Designing a minibinder against a Fido domain-containing protein

The target is a Fido domain-containing protein from the Terrabacteria group, and the chain used here may be just one domain of it.

Target sequence: MIVYLDEDDLVAAATAFLGHPPAVRDFGLLSSALARPAASMYGVEAYPALDEKAAALLLSVTKNHALIDGNKRLGWVAVRLFYALNGVRLVMPQDTAYALVVGVAAGEIDDVETVARRLAEHVVRRES

The site is mostly helical. Target residues Ala12, Ala13, Ala16, Phe17, Val77, Leu81, Ala84 and Leu85 provide a nonpolar surface, Trp76 and Tyr98 add aromatic rings, and Asp9, Arg73, Arg80 and Arg89 supply charge. The binder has 64 residues in three helices and meets the site mainly with the first two.

Starting design: PETPKQMLERFARRVVRADGGFTAREVRRILVDAIVIFGDPPRGLATMSPEEQLRVLDEFLARQ

Co-folded model of the target and the binder:
């Protein structure tokens, strides 16, 4: 069963990396980003695979611009925390992570399948 | 009231319960990495040792 992040998770993470509570421009945009990984219509999920859910989360948190500051950082942290909640580590070189998130923010990478493939290349599962 | 450090510890316990094998230290690592990669990190944070980076995060948290 997939474990999803909630608003408290993102606010806590942002508070930690900003050093103060985040200035939220639009809570509706934050809620929208958080809902996207579980999106479905009549019980059919838009993003059935874990990596697709993570990609949708990265795209929406980064591009929705719900915060005044820290949207790129939040998008990246959200993806890593989402994987962690589901028993998975994302181990990506820093320059690769930078290029991915900046490309998403700039609209140069806007496709869930492309982002999911790039994330999948760097996923490590623990033995249980 | 709950501090950012306490919020992170609560989240880390939730990750451990999900049987991911993560620790509170690993959750902090995720945050430091984001600051280094996308933030405007202070005083050469990117070139510090992993241990020094975590100490700097604790200083950010203490600025509450």
């Amino acid at each position: 069963m997939i474990v999803y992040l909630d608003e408290d998770d993102l606010v806590a993470a942002a508070t930690a990396f900003l050093g103060h509570p985040p200035a939220v421009r639009d809570f509706g945009l934050l809620s929208s980003a958080l809902a996207r990984p579980a999106a479905s219509m009549y019980g059919v999920e838009a993003y059935p695979a874990l990596d697709e859910k993570a990609a949708a989360l990265l795209l929406s948190v980064t591009k929705n611009h719900a915060l005044i500051d820290g949207n790129k950082r939040l998008g990246w942290v959200a993806v890593r925390l989402f994987y962690a909640l589901n028993g998975v580590r994302l181990v990506m070189p820093q320059d690769t992570a930078y290029a991915l998130v900046v490309g998403v923010a700039a609209g140069e990478i806007d496709d869930v399948e492309t982002v999911a493939r790039r994330l999948a290349e760097h996923v490590v599962r623990r033995e249980s | 009231p709950e501090t950012p450090k306490q919020m992170l510890e609560r989240f880390a316990r939730r990750v451990v319960r999900a049987d991911g094998g993560f620790t509170a230290r690993e959750v902090r690592r995720i945050l430091v990495d984001a600051i280094v990669i996308f933030g405007d990190p202070p005083r050469g944070l990117a070139t510090m040792s992993p241990e020094e980076q975590l100490r700097v995060l604790d200083e950010f948290l203490a600025r509450q």

All structures and binding effects here are computational predictions, not experimental measurements.

The first mutant changes binder isoleucine 30 to glutamate. In helix 2, Ile30 rests against the target's Val77, Arg80 and Leu81. This mutant is predicted to bind far more weakly than the starting design, and it is set aside. No reliable bound structure emerges, so the new contacts are unknown. A likely reason is that a carboxylate pays heavily to shed water beside valine and leucine, even with an arginine nearby.

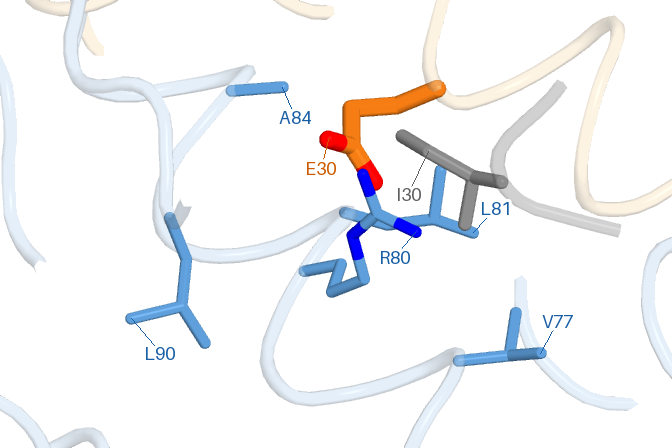
Isoleucine 30 to glutamate, laid onto the earlier design's pose, with the old side chain gray, the new one orange and target residues including Val77, Arg80 and Leu81 blue. Throughout, dashed lines are the polar contacts of just the one model drawn; a bond that most other predictions lack is treated as absent in the text.

Farther along helix 2, a mutant changes phenylalanine 38 to arginine. The ring lies among target Arg73, Trp76, Tyr98 and Val101. The result is expected to be a much weaker binder, so Phe38 stays. Its placement on the target is uncertain, but a positive charge probably suits neither the nonpolar side chains here nor the like charge of Arg73.

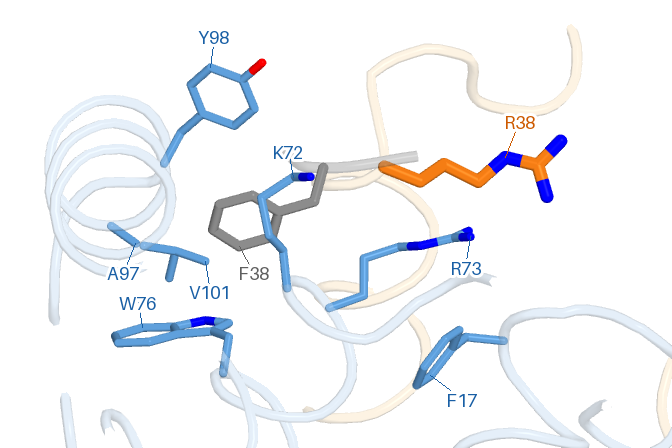
Phenylalanine 38 to arginine, with target Arg73, Trp76, Tyr98 and Val101.

In helix 1, the next mutation is arginine 14 to leucine. Arg14 forms a salt bridge with target Asp9, hydrogen bonds to the backbone of Tyr4 and leans on Leu85. The mutant is predicted to bind more weakly and is dropped. There is no trustworthy model of its contacts, but leucine can make neither polar interaction, which plausibly explains the loss.

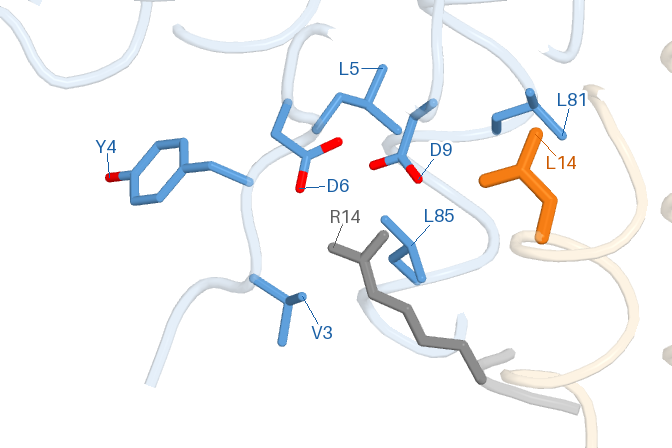
Arginine 14 to leucine, laid onto the earlier design's pose, with target Tyr4, Asp9 and Leu85.

Another mutant changes leucine 31 to isoleucine in helix 2, where the leucine touches target Ala13 and Val77. It is expected to be a stronger binder and becomes the best design so far. Ile31 keeps those neighbors and also reaches Ala16 and Phe17, although binder Val15 loses touch with target Ala84. The two side chains are the same size, so the benefit probably comes from shape: branching nearer the backbone seems to fit this surface better.

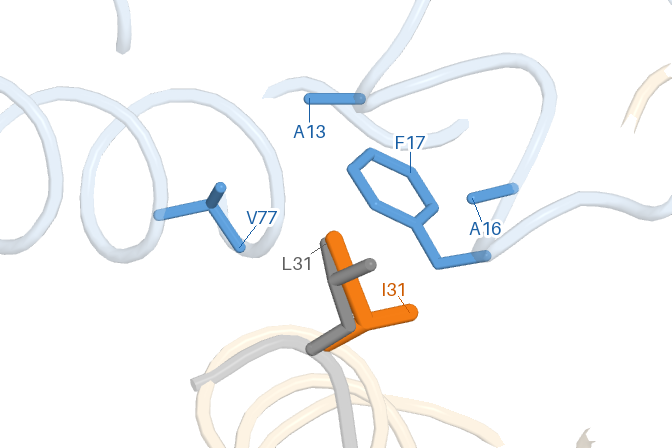
Leucine 31 to isoleucine, with target Ala13, Ala16, Phe17 and Val77.

With Ile31 in place, a mutant changes glutamate 51 to alanine in helix 3. Glu51 has no lasting contact with the target. Predicted binding is about the same, and the mutation is not kept. The alanine makes no steady contact either. A few contacts shift elsewhere, but a side chain this far from the target presumably has little influence.

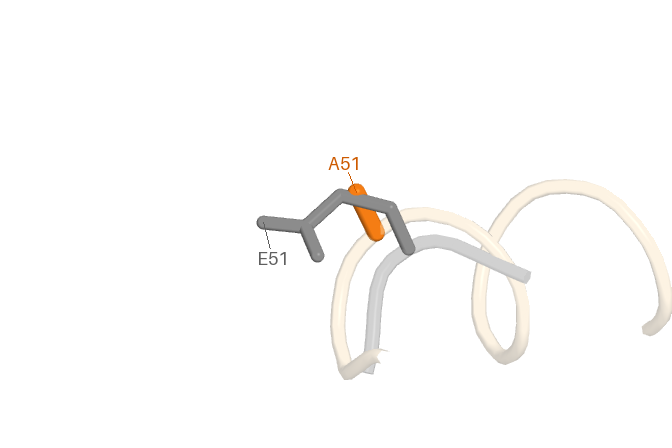
Glutamate 51 to alanine, with no target residue close enough to draw.

Two helix 2 mutations come together next, glutamate 26 to glutamine and isoleucine 37 to valine. Glu26 makes a salt bridge with target Arg89, while Ile37 lies against target Gln94 and Tyr98. This mutant is expected to bind about as tightly as the best design so far, and neither mutation is carried forward. Gln26 only grazes Arg89, and Val37 keeps the isoleucine's partners. The salt bridge may be dispensable, though the two mutations could also offset each other.

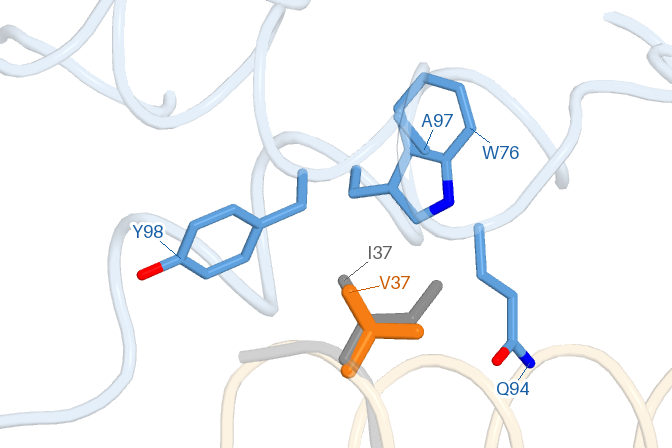
Isoleucine 37 to valine, with target Trp76, Gln94, Ala97 and Tyr98.

In the loop after helix 2, a mutant changes glycine 39 to glutamine. The glycine just brushes target Arg73. Little changes in predicted binding, so Gly39 remains. Gln39 finds no steady partner, while binder helix 1 gains some contacts and loses others. The added side chain appears to have nothing useful to hold.

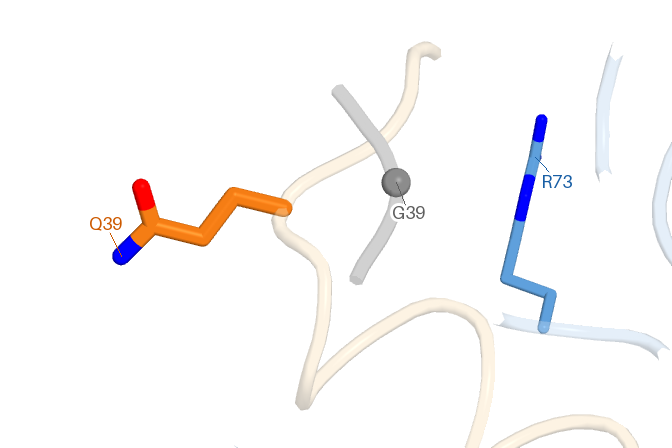
Glycine 39 to glutamine, with target Arg73.

The next mutation, isoleucine 31 to tryptophan, replaces the side chain lying across target Ala13, Ala16, Phe17 and Val77. The mutant is expected to be a weaker binder, and Ile31 is retained. Trp31 hydrogen bonds to the backbone of Ala13 and trades Val77 for Leu81, but binder Met7 and Leu8 lose their contacts with target Val11 and Ala16, respectively. The bulky ring may prop helix 1 away from the surface, costing more than a new hydrogen bond repays.

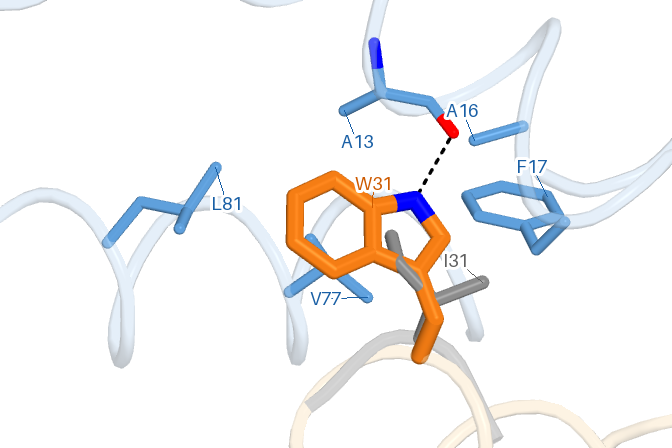
Isoleucine 31 to tryptophan, with target Ala13, Ala16, Phe17, Val77 and Leu81.

At the end of helix 1, a mutant changes aspartate 19 to arginine. Asp19 makes only glancing contact with target Gly87. This one is predicted to bind more tightly, so Arg19 joins Ile31 in the best design so far. The arginine skims target Met1 and the stretch from Ala84 to Gly87, while binder Ile31 slips off target Val77. Such light contacts do not explain the gain. Removing aspartate, which is poorly suited to helices, may be part of it.

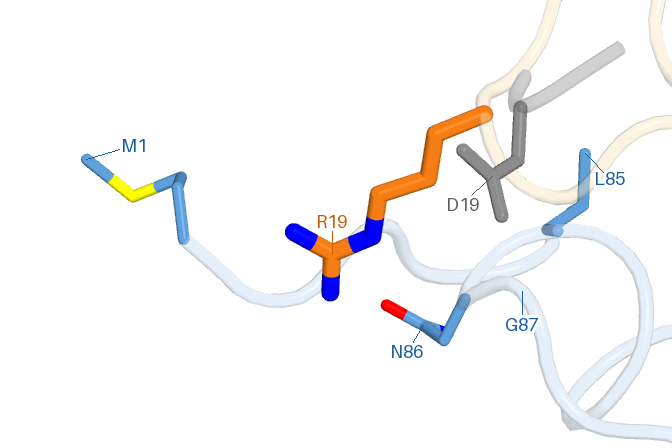
Aspartate 19 to arginine, with target Met1, Leu85, Asn86 and Gly87.

Back in helix 2, isoleucine 30 to aspartate alters the residue seated on target Val77, Arg80 and Leu81. A far weaker binder is expected, and the mutation is discarded. Asp30 forms a salt bridge with Arg80 but no longer covers Val77 or Leu81, and binder Asp33 loses its own bridge to Arg80. One ion pair thus replaces another while nonpolar contact disappears. Together with the glutamate mutant, this suggests that position 30 needs a hydrophobic side chain.

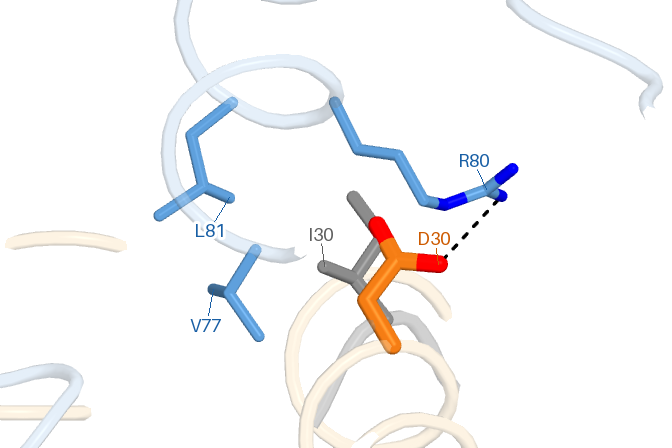
Isoleucine 30 to aspartate, with target Val77, Arg80 and Leu81.

Another mutant changes arginine 14 to tryptophan, at the helix 1 position that engages target Asp9, Leu85 and the Tyr4 backbone. It is predicted to bind more weakly, so Arg14 stays. Trp14 holds on to Leu85 alone, and binder Ala18 loses its contact with that residue. Since leucine also fares worse here, arginine's charge and hydrogen bonding are probably what count.

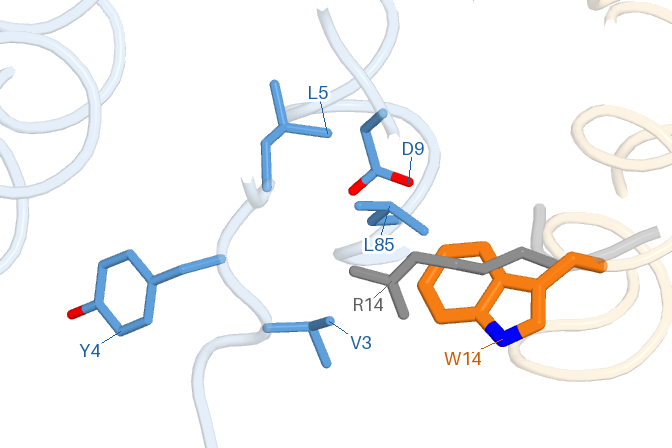
Arginine 14 to tryptophan, with target Tyr4, Asp9 and Leu85.

The next mutant combines alanine 18 to isoleucine with isoleucine 37 to threonine. Ala18, in helix 1, touches target Leu85, and Ile37 meets target Gln94 and Tyr98. The combination is expected to be a weaker binder, and both mutations are dropped. Ile18 additionally reaches target Val3 and Thr37 keeps the same neighbors, while binder Arg14 comes off Leu85. Crowding at position 18 or polarity at position 37 could be responsible, and this mutant cannot separate them.

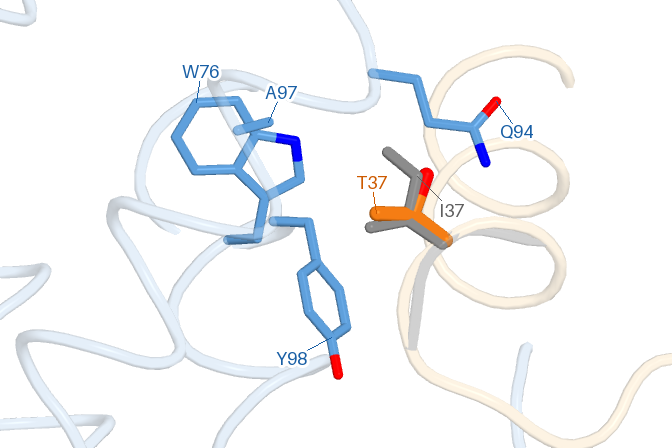
Isoleucine 37 to threonine, with target Trp76, Gln94, Ala97 and Tyr98.

Early in helix 1, leucine 8 to serine changes a residue that sits against target Ala16. The mutant is predicted to bind more weakly than the best design so far, which keeps Leu8. Ser8 has no persistent target contact, and several contacts along the same helix rearrange. Serine is probably too short and polar to cover the alanine's methyl group.

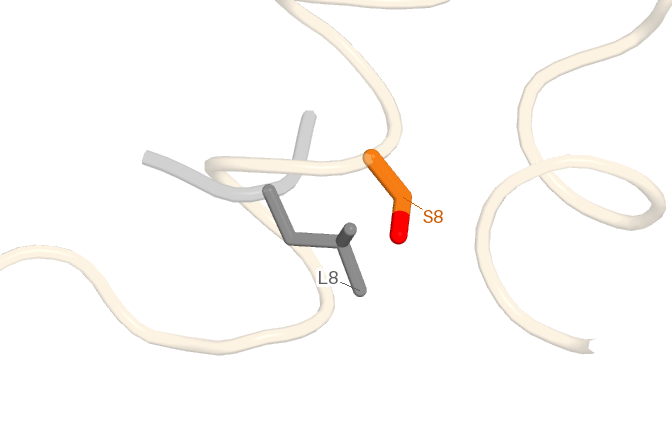
Leucine 8 to serine, with the old binder laid onto the new pose and no target residue close enough to draw.

Two adjacent mutations follow, phenylalanine 38 to leucine and glycine 39 to alanine. Phe38 at this stage contacts target Arg73, Trp76, Ala97, Tyr98 and Val101, while Gly39 scarcely reaches Arg73. Together they are expected to give a weaker binder, and neither is kept. Leu38 retains the ring's partners except Ala97, and Ala39 settles against Arg73. Leucine may fill the space less fully, or the loop may need glycine's flexibility, although the tolerance of glutamine at position 39 makes the former more likely.

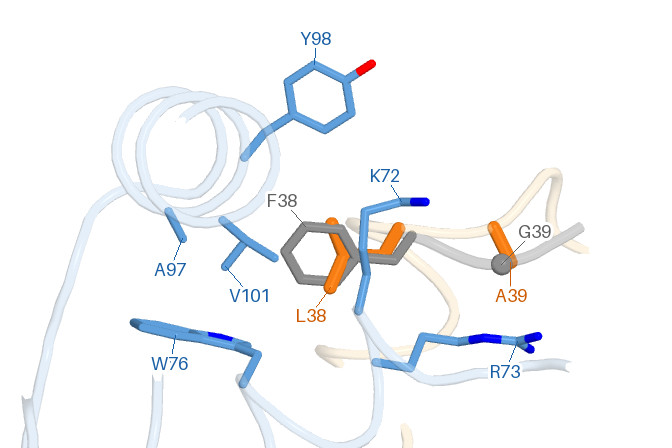
Phenylalanine 38 to leucine and glycine 39 to alanine, with target Arg73, Trp76, Ala97, Tyr98 and Val101.

In the middle of helix 1, a mutant changes phenylalanine 11 to leucine. The ring lies on target Asp9, Ala12 and Leu81. This mutant is predicted to bind much more tightly, and Leu11 is carried forward with Arg19 and Ile31. The leucine keeps those contacts and adds Ala13. That addition seems small for so large a gain, so a compact side chain may also nestle between the target's helices more easily than a rigid ring.

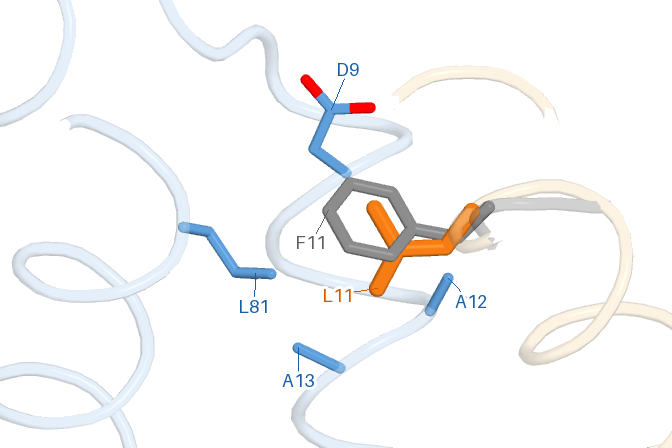
Phenylalanine 11 to leucine, with target Asp9, Ala12, Ala13 and Leu81.

The next mutant pairs arginine 19 to serine with aspartate 40 to glycine, the latter in the loop after helix 2. Neither old residue has a steady target contact in the best design so far. The mutant is expected to be a stronger binder, and both mutations are kept. Ser19 lightly touches target Ala84, Leu85, Gly87 and Arg126. Gly40 grazes target Arg73, which now hydrogen bonds to the backbone of binder Gly39, while binder Phe38 loses target Ala97. A more flexible loop may permit that bond, but neither mutation can be credited alone.

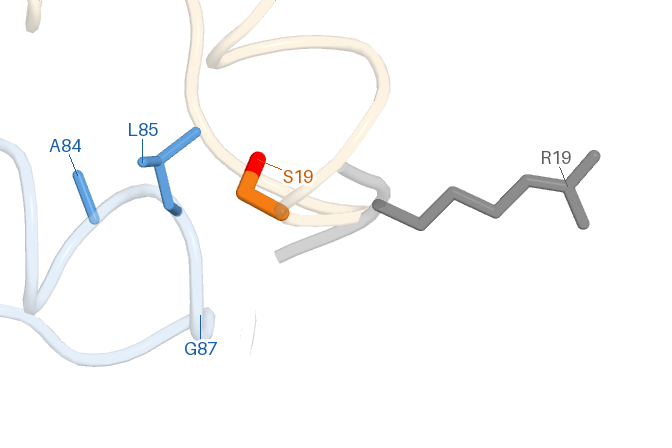
Arginine 19 to serine, with target Ala84, Leu85 and Gly87.

On that background, isoleucine 37 to leucine changes the helix 2 residue beside target Gln94 and Tyr98. Predicted binding is essentially unchanged, and Ile37 stays. Leu37 meets the same residues, while binder Phe38 picks up target Lys72 and binder Phe60 leaves target Leu18. Branching seems to matter less here than at position 31.

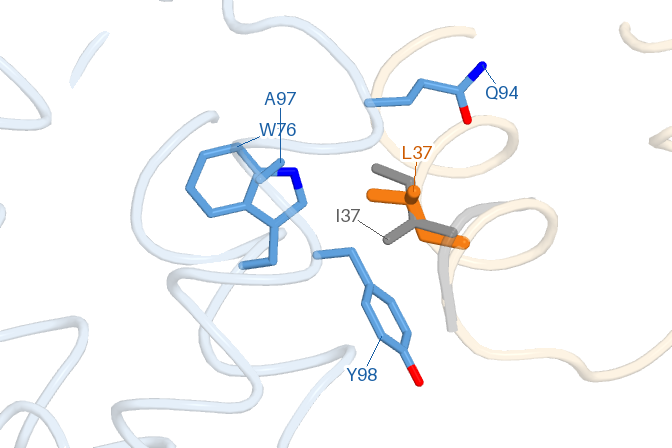
Isoleucine 37 to leucine, with target Trp76, Gln94, Ala97 and Tyr98.

The best design overall differs from the start by phenylalanine 11 to leucine, aspartate 19 to serine, leucine 31 to isoleucine and aspartate 40 to glycine. It is predicted to bind far more tightly than the starting design, and its interface is modelled with confidence.

Final design: PETPKQMLERLARRVVRASGGFTAREVRRIIVDAIVIFGGPPRGLATMSPEEQLRVLDEFLARQ

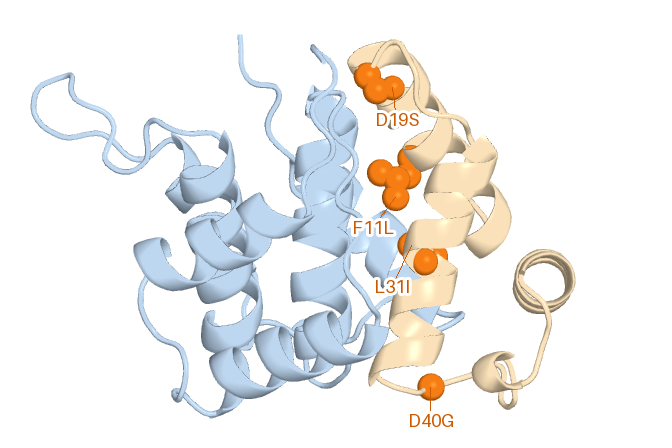
The final complex, with the target pale blue, the binder pale orange and the side chains that differ from the start as orange spheres.

Against this target, the predictions favor closely fitted nonpolar side chains on two binder helices. Leu8, Leu11 and Ile31 cover the target's alanine-rich surface, Ile30 covers target Val77 and Leu81, and Phe38 sets an aromatic ring against target Trp76 and Tyr98. The best-supported polar residue is binder Arg14, which pairs with target Asp9 and the Tyr4 backbone. Binder position 37 accepts several aliphatic side chains, positions 39 and 51 tolerate the single mutations tried, and Ser19 with Gly40 is favored over the original aspartates.

The predictions argue against acids at binder position 30, arginine at 38, serine at 8 and hydrophobic replacements for Arg14. They also disfavor phenylalanine at 11 and tryptophan at 31, where medium-sized aliphatic side chains appear to fit the target better.